# Mutating an antibody Fv against thiamine diphosphokinase

Target, thiamine diphosphokinase from an Opitutae bacterium: MSFRKALLVMGGEPPSEESLLWRREEADISIGVDAGWLSFRHADIFPDVLIGDLDSWGGEESRDDIPKEVEFIEVNEQDSTDFQKALDYLKKYPNLTEIIILGGLGMRTDHLFTNFLIACSVDSDLVIIFDSEKEWIRRVTSNTKLKIIGQEGATVSLLPITCCNSVKTAGLKWEIENQVLSGVESFSQSNLCISNEAWISVESGSLLVILQK

Starting Fv, with heavy (HC) and light (LC) chains each numbered sequentially: VH: DVQLQESGPSLVKPSQTLSLTCSVTGDSFSSGLWSWIRKFPGNRLEYMGYVAYNGRTMYNPSLKSRISITRDTSKNQYYLDLNSVTTEDTATYYCANAGLEYWGQGTLVTVSA VL: DIVLTQSPATLSVTPGNSVSLSCRASQSVGFNLHWYQQKSHESPRLLIKFRSQLESGIPSRFSGSGSGTDFTLSINSVETEDFGMYFCQQPSPNLDTFGGGTKLEIK

This is the structural model for those sequences.
């Protein structure tokens, strides 16, 4: 069995039950990270893996509720975040193409920004998406060109995390043609989709595309 | 194809509110954002603002205290309200789609006592 | 605000001759510059988007060039139907702005 899609649910702004169930059904493997476990439990389902420290989010009583089928990875090290540890765990599945993150937004700014930095440090071949009720955020690399369908009128921002070369767009109000985007000199904040189909690509670097729902 | 048509009064008295309707028809009407633009005597064009599918608006800062753009999705209509008009607001008013590709025919509004 | 300055204000031409219309931006817009034609009693008509992309149905005698702050609309072999006003426009999400226009008229 080749796993292609992974779902991570973190302890930030929780997903709706409907969103979680839909994403779980399409995923080949699901991971609860810290309090993200509670999102699965509120929907009366279990993740395949639980990573975290139960004490840090008041989950001590949940310890007895963890089925044997759930691989529980209790975090005892302080050298990396639980999000990083979840991403490291997924390296055991070399055929993954996509990682969907729920509950990864709506937290302290320092945690949120760190999550973006971590997400941009992983294998450039992976499609990485942070999804929420209000925002959809996708990393774009040279190997992961982005097509957006059906979002005419939506606000979209292009924020380089590293220096991004040869950034190209189509279907946006303000287009970019073979331009370097760097967080200090240039970025595209609050751009707009003006076509049913929009395209964003880079030749190098890690770009975050943020779509407002 | 998208078709837009402005309607409303052609004459408004100073200090009153200018109210216009844009009716949108066509197969591709579903979402997007819808703009108002005006052309003054002397051919100067001014972008006034937009309303998006979800009600979000953006207004030209020079008009922000006086302008309101709203929508009624059940009627496929968008509205411009410009408060406290003066003779300086005399212009031809256009509605247009997101990319300013499709424009209405324009309606001349004169502000005069 | 990005100010667009068009020159000349009026251009007189004999049909069959070629013309160039200038648009200068107060700051770089990259290639984000659109051109519109407006004839008397008509609404603006998009000719060229994003500096050089010709809109469907627009004759190939129209072309756009330039970069950054300096842009040109060229009309090769002007026809009688081409007379009217020409506007440049930039589509910044902060605020769209238009040039003051160039009137193309028969000489």
């Amino acid at each position: 069995m080749s796993f292609r899609k992974a779902l991570l649910v973190m302890g930030g702004e929780p997903p709706s039950e409907e969103s979680l169930l839909w994403r779980r059904e399409e995923a080949d493997i699901s991971i609860g990270v810290d309090a993200g476990w509670l999102s699965f439990r509120h929907a009366d389902i279990f993740p395949d893996v639980l990573i975290g420290d139960l004490d840090s989010w008041g989950g001590e009583e949940s310890r007895d509720d963890i089925p044997k089928e759930v691989e529980f990875i209790e975090v005892n090290e302080q050298d990396s975040t639980d999000f990083q540890k979840a991403l490291d765990y997924l390296k055991k599945y070399p055929n993954l193409t996509e990682i969907i993150i729920l509950g990864g937004l709506g937290m302290r700014t320092d945690h949120l920004f760190t999550n973006f930095l971590i997400a941009c440090s992983v294998d450039s071949d992976l499609v990485i998406i942070f999804d929420s009720e209000k925002e959809w955020i996708r990393r774009v690399t040279s190997n992961t060109k982005l097509k957006i369908i059906g979002q005419e009128g939506a606000t979209v921002s292009l924020l380089p995390i590293t220096c991004c070369n040869s950034v190209k767009t189509a279907g946006l109000k303000w287009e970019i043609e073979n331009q370097v985007l760097s967080g200090v000199e240039s970025f595209s904040q609050s751009n707009l989709c003006i076509s049913n189909e929009a395209w964003i690509s880079v030749e190098s670097g890690s770009l975050l595309v943020i779509l407002q729902k | 194809d998208v078709q837009l048509q402005e309607s409303g009064p052609s004459l408004v008295k100073p200090s009153q509110t200018l109210s216009l309707t844009c009716s949108v028809t066509g197969d591709s009407f579903s979402s997007g954002l819808w703009s108002w633009i005006r052309k003054f005597p002397g051919n100067r064009l001014e972008y006034m603002g937009y309303v998006a599918y979800n009600g979000r608006t953006m207004y030209n800062p020079s008009l922000k205290s006086r302008i309101s753009i709203t929508r009624d999705t059940s009627k496929n209509q968008y509205y411009l309200d410009l408060n406290s008009v003066t003779t300086e607001d005399t212009a031809t008013y256009y509605c247009a789609n997101a990319g300013l590709e499709y424009w209405g025919q324009g309606t001349l509004v004169t502000v005069s006592a | 605000d990005i100010v667009l300055t068009q020159s000349p204000a009026t251009l007189s031409v004999t049909p069959g001759n070629s013309v160039s219309l200038s648009c200068r931006a107060s700051q770089s817009v990259g290639f984000n510059l659109h051109w519109y034609q407006q004839k008397s009693h008509e609404s603006p008509r998009l000719l060229i988007k994003f500096r050089s992309q010709l809109e469907s149905g627009i004759p190939s005698r129209f072309s756009g060039s330039g970069s950054g702050t300096d842009f040109t609309l060229s009309i090769n072999s002007v026809e009688t139907e081409d007379f009217g006003m020409y506007f440049c426009q930039q589509p910044s999400p902060n605020l769209d702005t238009f040039g003051g226009g160039t009137k193309l008229e028969i000489k």

All structures and outcomes here are computed predictions, untested by experiment.

## 1. LC Pro91Tyr

Would swapping the starting design, our first incumbent, for the LC Pro91Tyr mutant improve predicted binding?

Result: No, it is a large setback. LC Pro91, in CDR-L3, rests against target Lys173 and Trp174, and its backbone hydrogen-bonds to that lysine. The mutant cannot be placed reliably on the target. Tyrosine may be too bulky here, or the loop may need proline's rigidity.

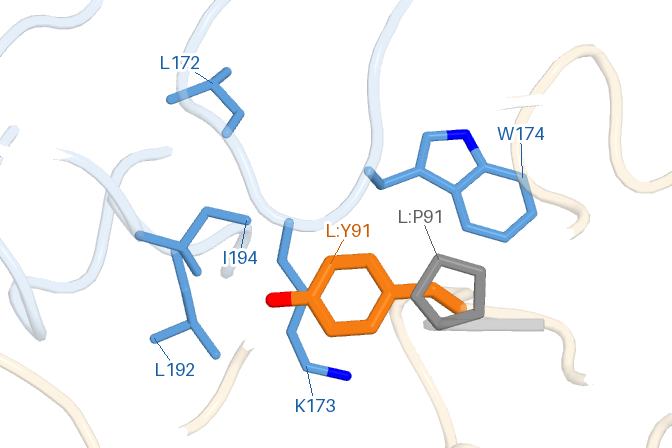
LC Pro91Tyr overlaid on the incumbent's pose, with the old side chain gray, the new one orange, and target residues including Lys173 and Trp174 blue. The close-ups each come from a single predicted structure, whose polar contacts are dashed; a bond that most other predictions lack is treated as absent in the text.

## 2. LC Asn32His

If we introduce LC Asn32His, does predicted binding go down?

Result: Yes, it drops sharply. LC Asn32, in CDR-L1, touches target Trp174 and Glu175 and hydrogen-bonds to the Glu175 backbone. No dependable complex emerges with histidine. Its ring can form hydrogen bonds, but probably cannot reproduce the fit of the smaller amide.

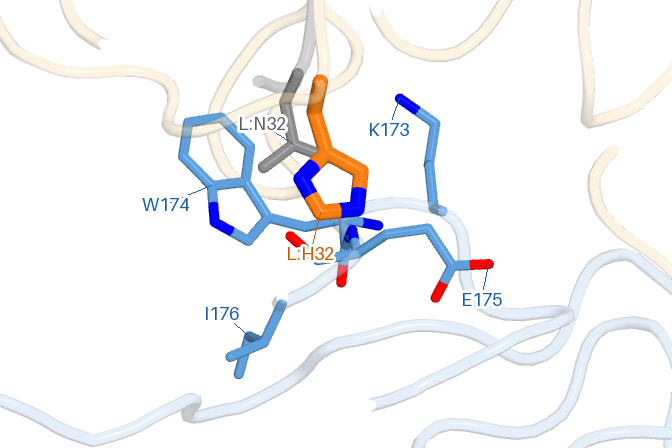
LC Asn32His overlaid on the incumbent's pose, near target Trp174 and Glu175.

## 3. HC Gly32Tyr

Briefly, what does HC Gly32Tyr do to predicted binding?

Result: It impairs it severely. HC Gly32, in CDR-H1, makes a backbone-to-backbone hydrogen bond with target Glu152. The mutant's placement is uncertain. Such a close approach may depend on glycine's small size, or on backbone angles that other residues adopt less easily.

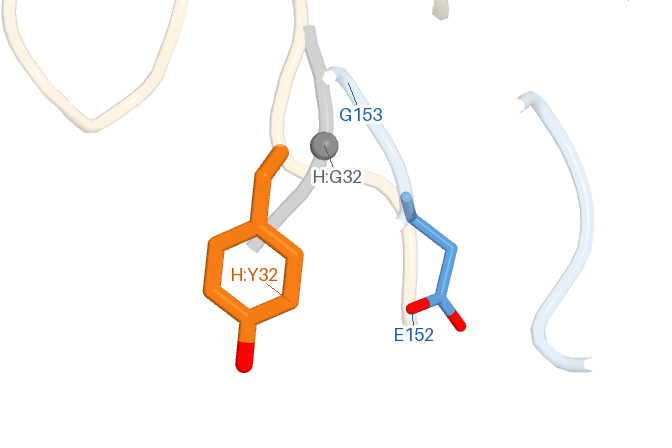
HC Gly32Tyr with target Glu152 and Gly153.

## 4. LC Ser92Thr

Would replacing the incumbent with the LC Ser92Thr mutant improve modelled binding?

Result: No, it is a major setback. LC Ser92, in CDR-L3, lies against target Trp174. Threonine keeps the hydroxyl and adds only a methyl group, yet the mutant has no trustworthy pose. One plausible reading is that there is little spare room beside the tryptophan.

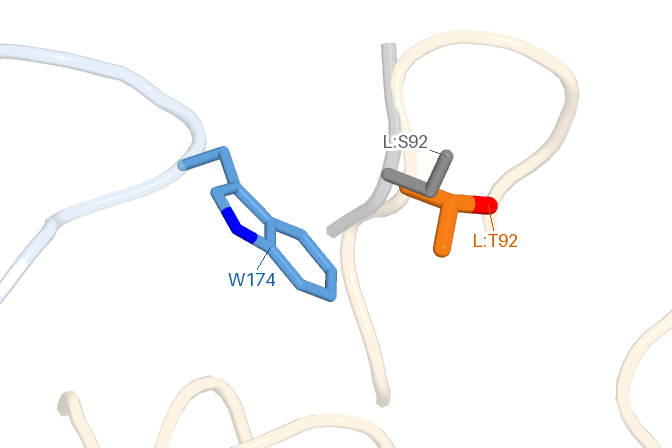
LC Ser92Thr beside target Trp174.

## 5. LC Phe31Trp

Does computed binding go down if we introduce LC Phe31Trp?

Result: Yes, it falls steeply. LC Phe31, in CDR-L1, lies along target Glu175, Ile176 and Glu177. With tryptophan, the complex is too uncertain to assign contacts. Both residues are aromatic, so the larger double ring may simply be too much to accommodate.

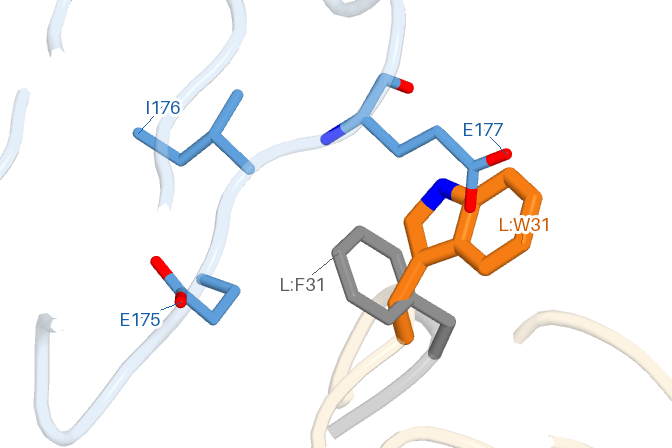
LC Phe31Trp overlaid on the incumbent's pose, near target Glu175, Ile176 and Glu177.

## 6. LC Phe50Ala

In short, how does LC Phe50Ala affect predicted binding?

Result: It impairs it greatly. The ring of LC Phe50, in CDR-L2, presses against target Glu175. Cutting it back to a methyl group leaves no convincing docked arrangement, which suggests that the interface depends on the surface a ring supplies here.

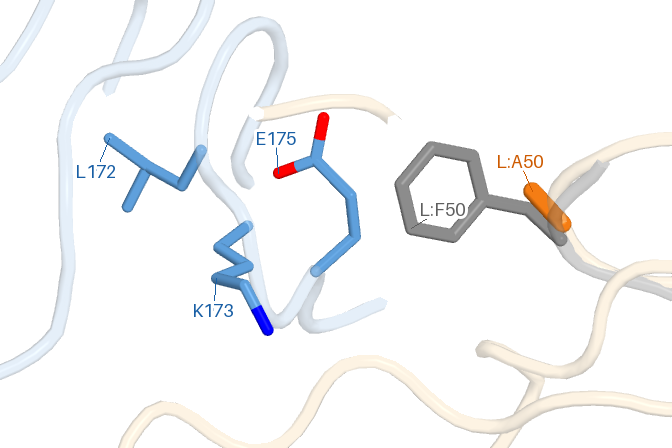
LC Phe50Ala overlaid on the incumbent's pose, near target Leu172, Lys173 and Glu175.

## 7. LC Phe50Tyr

Would trading the incumbent for the LC Phe50Tyr mutant improve predicted binding?

Result: Yes, it is an improvement, and this mutant becomes the incumbent. Tyrosine keeps phenylalanine's contact with target Glu175 and adds hydrogen bonds to the backbone of target Leu172 and Lys173. The gain probably comes from the ring holding a new hydroxyl within reach of the target's main chain, without giving up any packing.

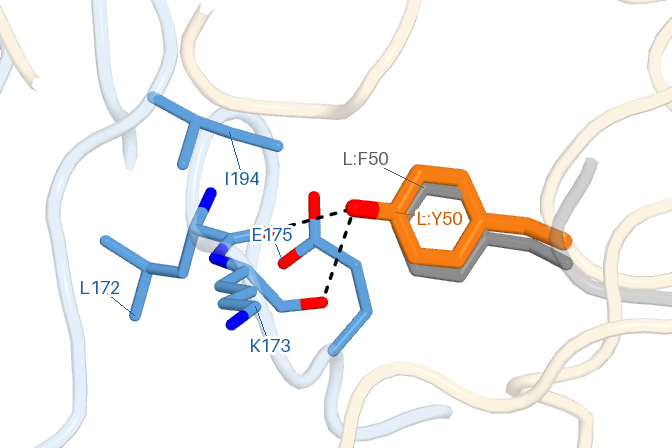
LC Phe50Tyr with target Leu172, Lys173 and Glu175.

## 8. LC Ser92Asn

If we add LC Ser92Asn, does modelled binding go down?

Result: Yes, it drops. Asparagine touches target Trp174 just as serine does, so the contacts do not explain the loss. Since threonine also fares badly at this position, serine's small size may be what matters.

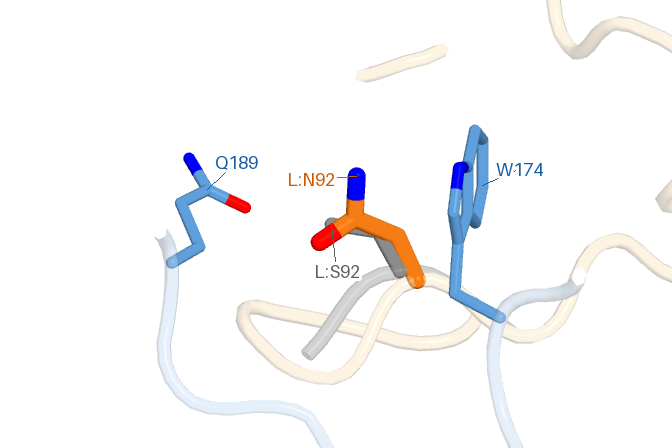
LC Ser92Asn with target Trp174 and Gln189.

## 9. HC Arg56Ile

Briefly, what does HC Arg56Ile do to computed binding?

Result: It impairs it. HC Arg56, in CDR-H2, hydrogen-bonds to target Thr155 and to the backbone of target Gly153. Isoleucine only grazes Thr155. Its hydrocarbon side chain cannot form hydrogen bonds, which probably accounts for the loss.

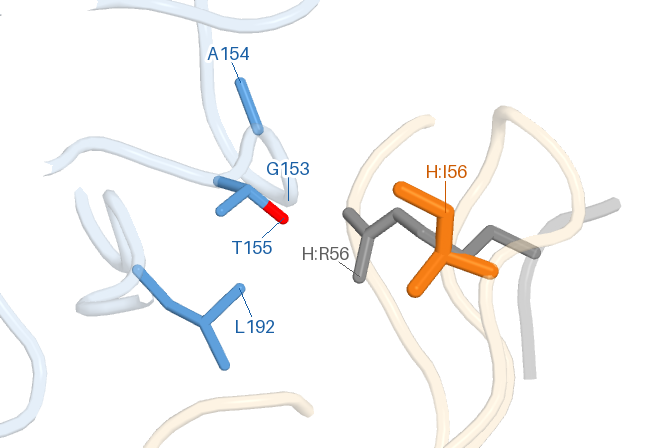
HC Arg56Ile with target Gly153, Ala154 and Thr155.

## 10. HC Arg56Asn

Would swapping the incumbent for the HC Arg56Asn mutant improve predicted binding?

Result: No, it is a lateral change, and arginine stays. Asparagine keeps the hydrogen bond to target Thr155 but loses the one to target Gly153, which HC Ala52 now touches. Set beside isoleucine, this suggests that a polar partner for Thr155 matters more than positive charge, though the new alanine contact may also compensate.

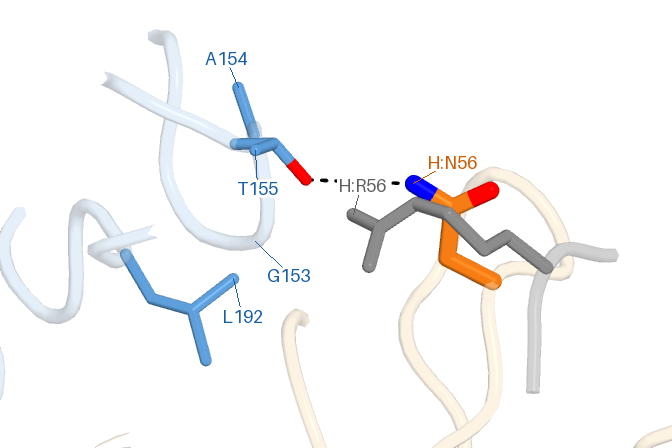
HC Arg56Asn with target Gly153, Ala154 and Thr155.

## 11. LC Asn32Lys

If we introduce LC Asn32Lys, is binding expected to go down?

Result: Yes, by a wide margin. LC Asn32 fits against target Trp174 and bonds to the backbone of target Glu175, whereas the lysine mutant yields no reliable pose. A positive charge near a glutamate looks attractive, but this outcome and histidine's both point to a need for a short, precisely placed amide.

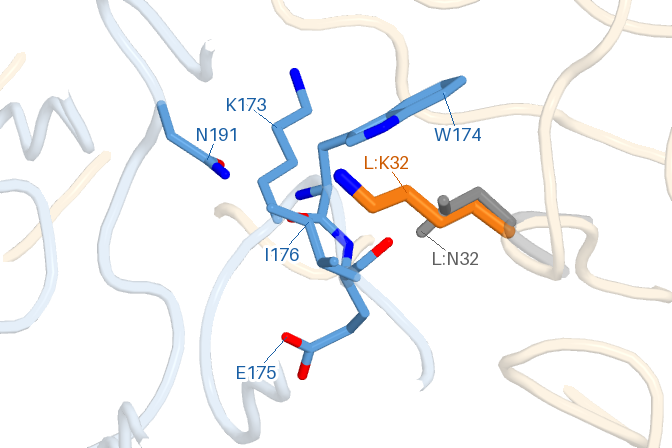
LC Asn32Lys overlaid on the incumbent's pose, near target Lys173, Trp174 and Glu175.

## 12. LC Tyr50Gln

In short, how does LC Tyr50Gln affect modelled binding?

Result: It impairs it severely. LC Tyr50 combines packing against target Glu175 with hydrogen bonds to the backbone of target Leu172 and Lys173. The glutamine mutant cannot be positioned with confidence. As with alanine, the missing ring is the likely cause, and a flexible polar group seems to be no substitute.

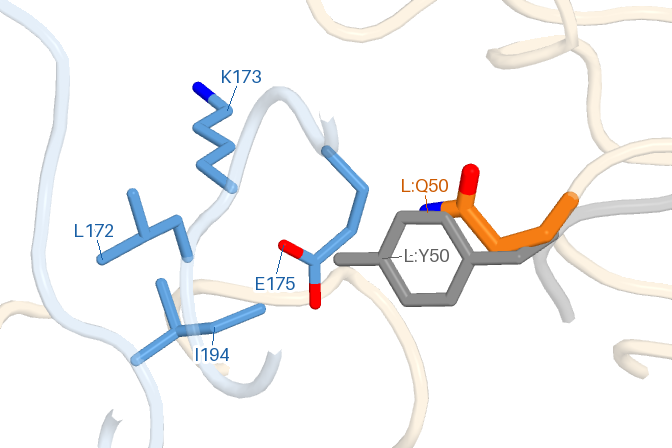
LC Tyr50Gln with target Leu172, Lys173 and Glu175.

## 13. HC Tyr53Trp

Would the HC Tyr53Trp mutant improve on the incumbent's predicted binding?

Result: No, it is a setback. In the incumbent, HC Tyr53 of CDR-H2 covers target Gly153 and Ala154. Tryptophan keeps the glycine contact, loses the alanine contact and gains a hydrogen bond to the backbone of target Glu152. The new bond apparently does not make up for the altered packing.

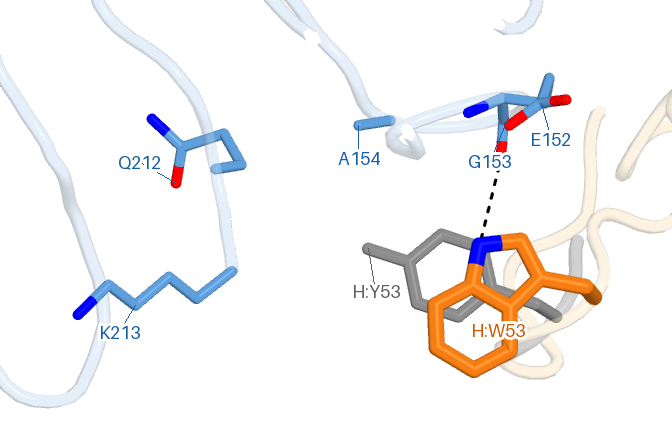
HC Tyr53Trp with target Glu152, Gly153 and Ala154.

## 14. LC Phe31Ile

Does computed binding go down if we introduce LC Phe31Ile?

Result: No, it goes up, and the mutation joins LC Phe50Tyr in the new incumbent. Phenylalanine touches target Glu175, Ile176 and Glu177, while isoleucine touches only Glu177, so contacts alone do not explain the gain. Given the loss with tryptophan, a smaller hydrophobic residue may let the loop settle more comfortably.

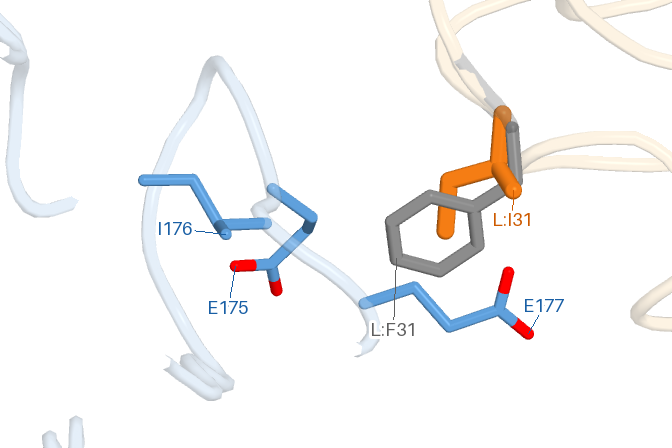
LC Phe31Ile with target Glu175, Ile176 and Glu177.

## 15. LC Val29Thr

Briefly, what does LC Val29Thr do to predicted binding?

Result: It has no appreciable effect, so valine stays. LC Val29, in CDR-L1, leans on target Trp174, and threonine does the same. The two are similarly sized and branched, suggesting that shape counts for more than polarity here.

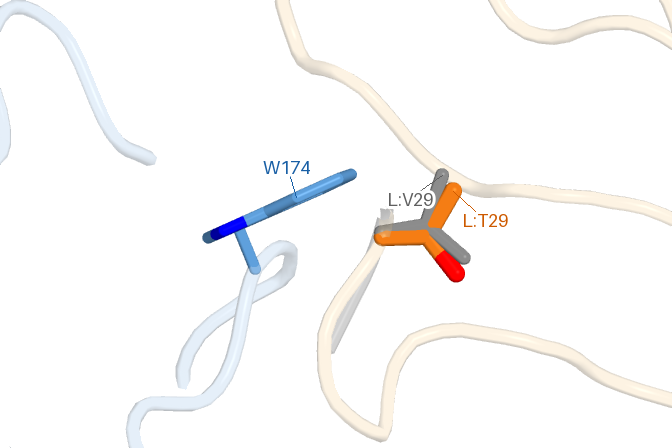
LC Val29Thr beside target Trp174.

## 16. LC Val29Tyr

Would replacing the incumbent with the LC Val29Tyr mutant improve modelled binding?

Result: No, it is a large setback. Valine sits against target Trp174, but tyrosine gives no credible arrangement of the complex. A space that accepts valine or threonine is probably too small for a long aromatic side chain.

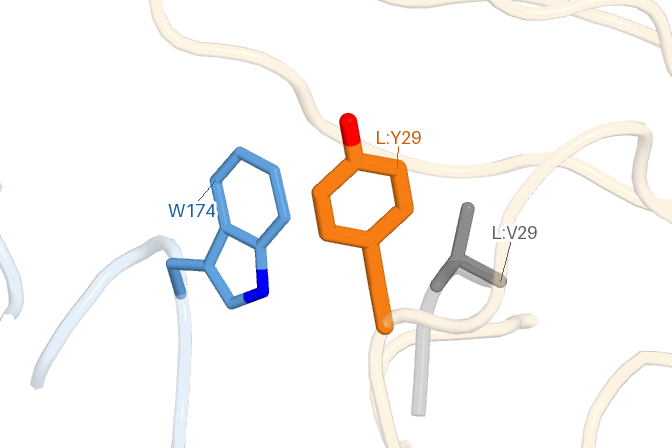
LC Val29Tyr beside target Trp174.

## 17. LC Asp96Val

If we introduce LC Asp96Val, does predicted binding go down?

Result: Yes, it drops sharply. LC Asp96, in CDR-L3, forms a salt bridge with target Lys173. The mutant's pose is unresolved, but valine cannot supply a negative charge, and leaving the lysine without its partner is a likely cause.

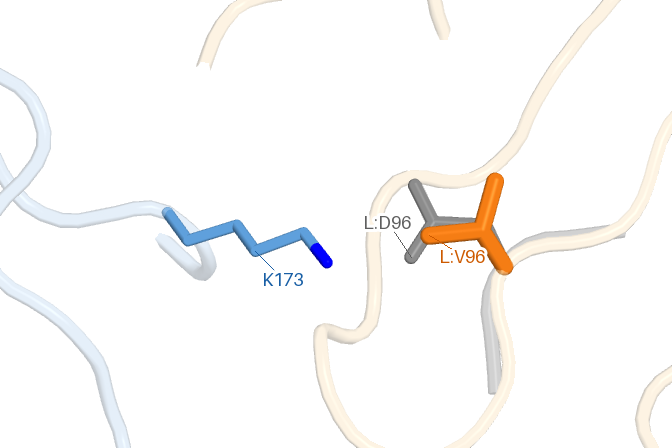
LC Asp96Val overlaid on the incumbent's pose, near target Lys173.

## The final design and what the target wants

The best design carries LC Phe31Ile and LC Phe50Tyr: VH: DVQLQESGPSLVKPSQTLSLTCSVTGDSFSSGLWSWIRKFPGNRLEYMGYVAYNGRTMYNPSLKSRISITRDTSKNQYYLDLNSVTTEDTATYYCANAGLEYWGQGTLVTVSA VL: DIVLTQSPATLSVTPGNSVSLSCRASQSVGINLHWYQQKSHESPRLLIKYRSQLESGIPSRFSGSGSGTDFTLSINSVETEDFGMYFCQQPSPNLDTFGGGTKLEIK

It is predicted to be far better than the starting design, although confidence in its modelled interface is only moderate.

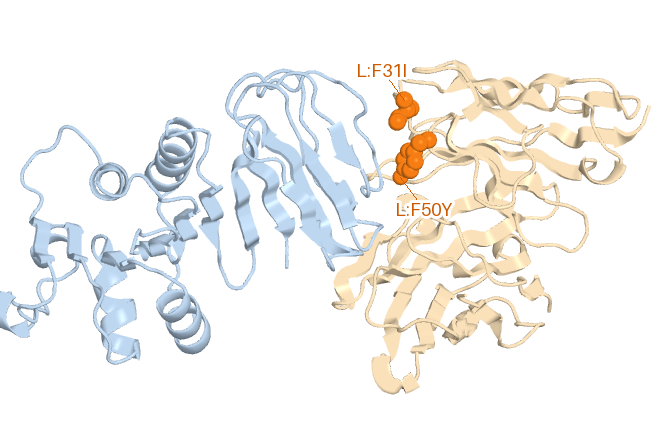
The whole final complex, with the target pale blue, the binder pale orange, and LC Ile31 and LC Tyr50 as orange spheres.

The predictions favor a light chain that closely follows the target from Leu172 to Glu177. At LC 50 they prefer tyrosine, whose ring packs while its hydroxyl reaches the target backbone. They also favor asparagine at LC 32 for its backbone hydrogen bond, aspartate at LC 96 opposite target Lys173, and isoleucine over the bulkier aromatics at LC 31. LC Arg51 forms a salt bridge with target Glu177, though no mutant tests its importance.

Around target Trp174, compact side chains are favored: valine or threonine at LC 29, proline at LC 91 and serine at LC 92.

Where the heavy chain meets target Glu152 to Thr155, the predictions favor glycine at HC 32, tyrosine at HC 53, and a hydrogen-bonding residue such as arginine or asparagine at HC 56. HC Leu33 and HC Tyr50 against target Leu192, and HC Ala98 against target Ile194, add hydrophobic contacts whose value is untested.

The predictions argue against adding bulk around target Trp174 or at LC 31, HC 32 and HC 53, removing the ring at LC 50, and replacing the polar partners of target Lys173 and Thr155 with hydrophobic residues.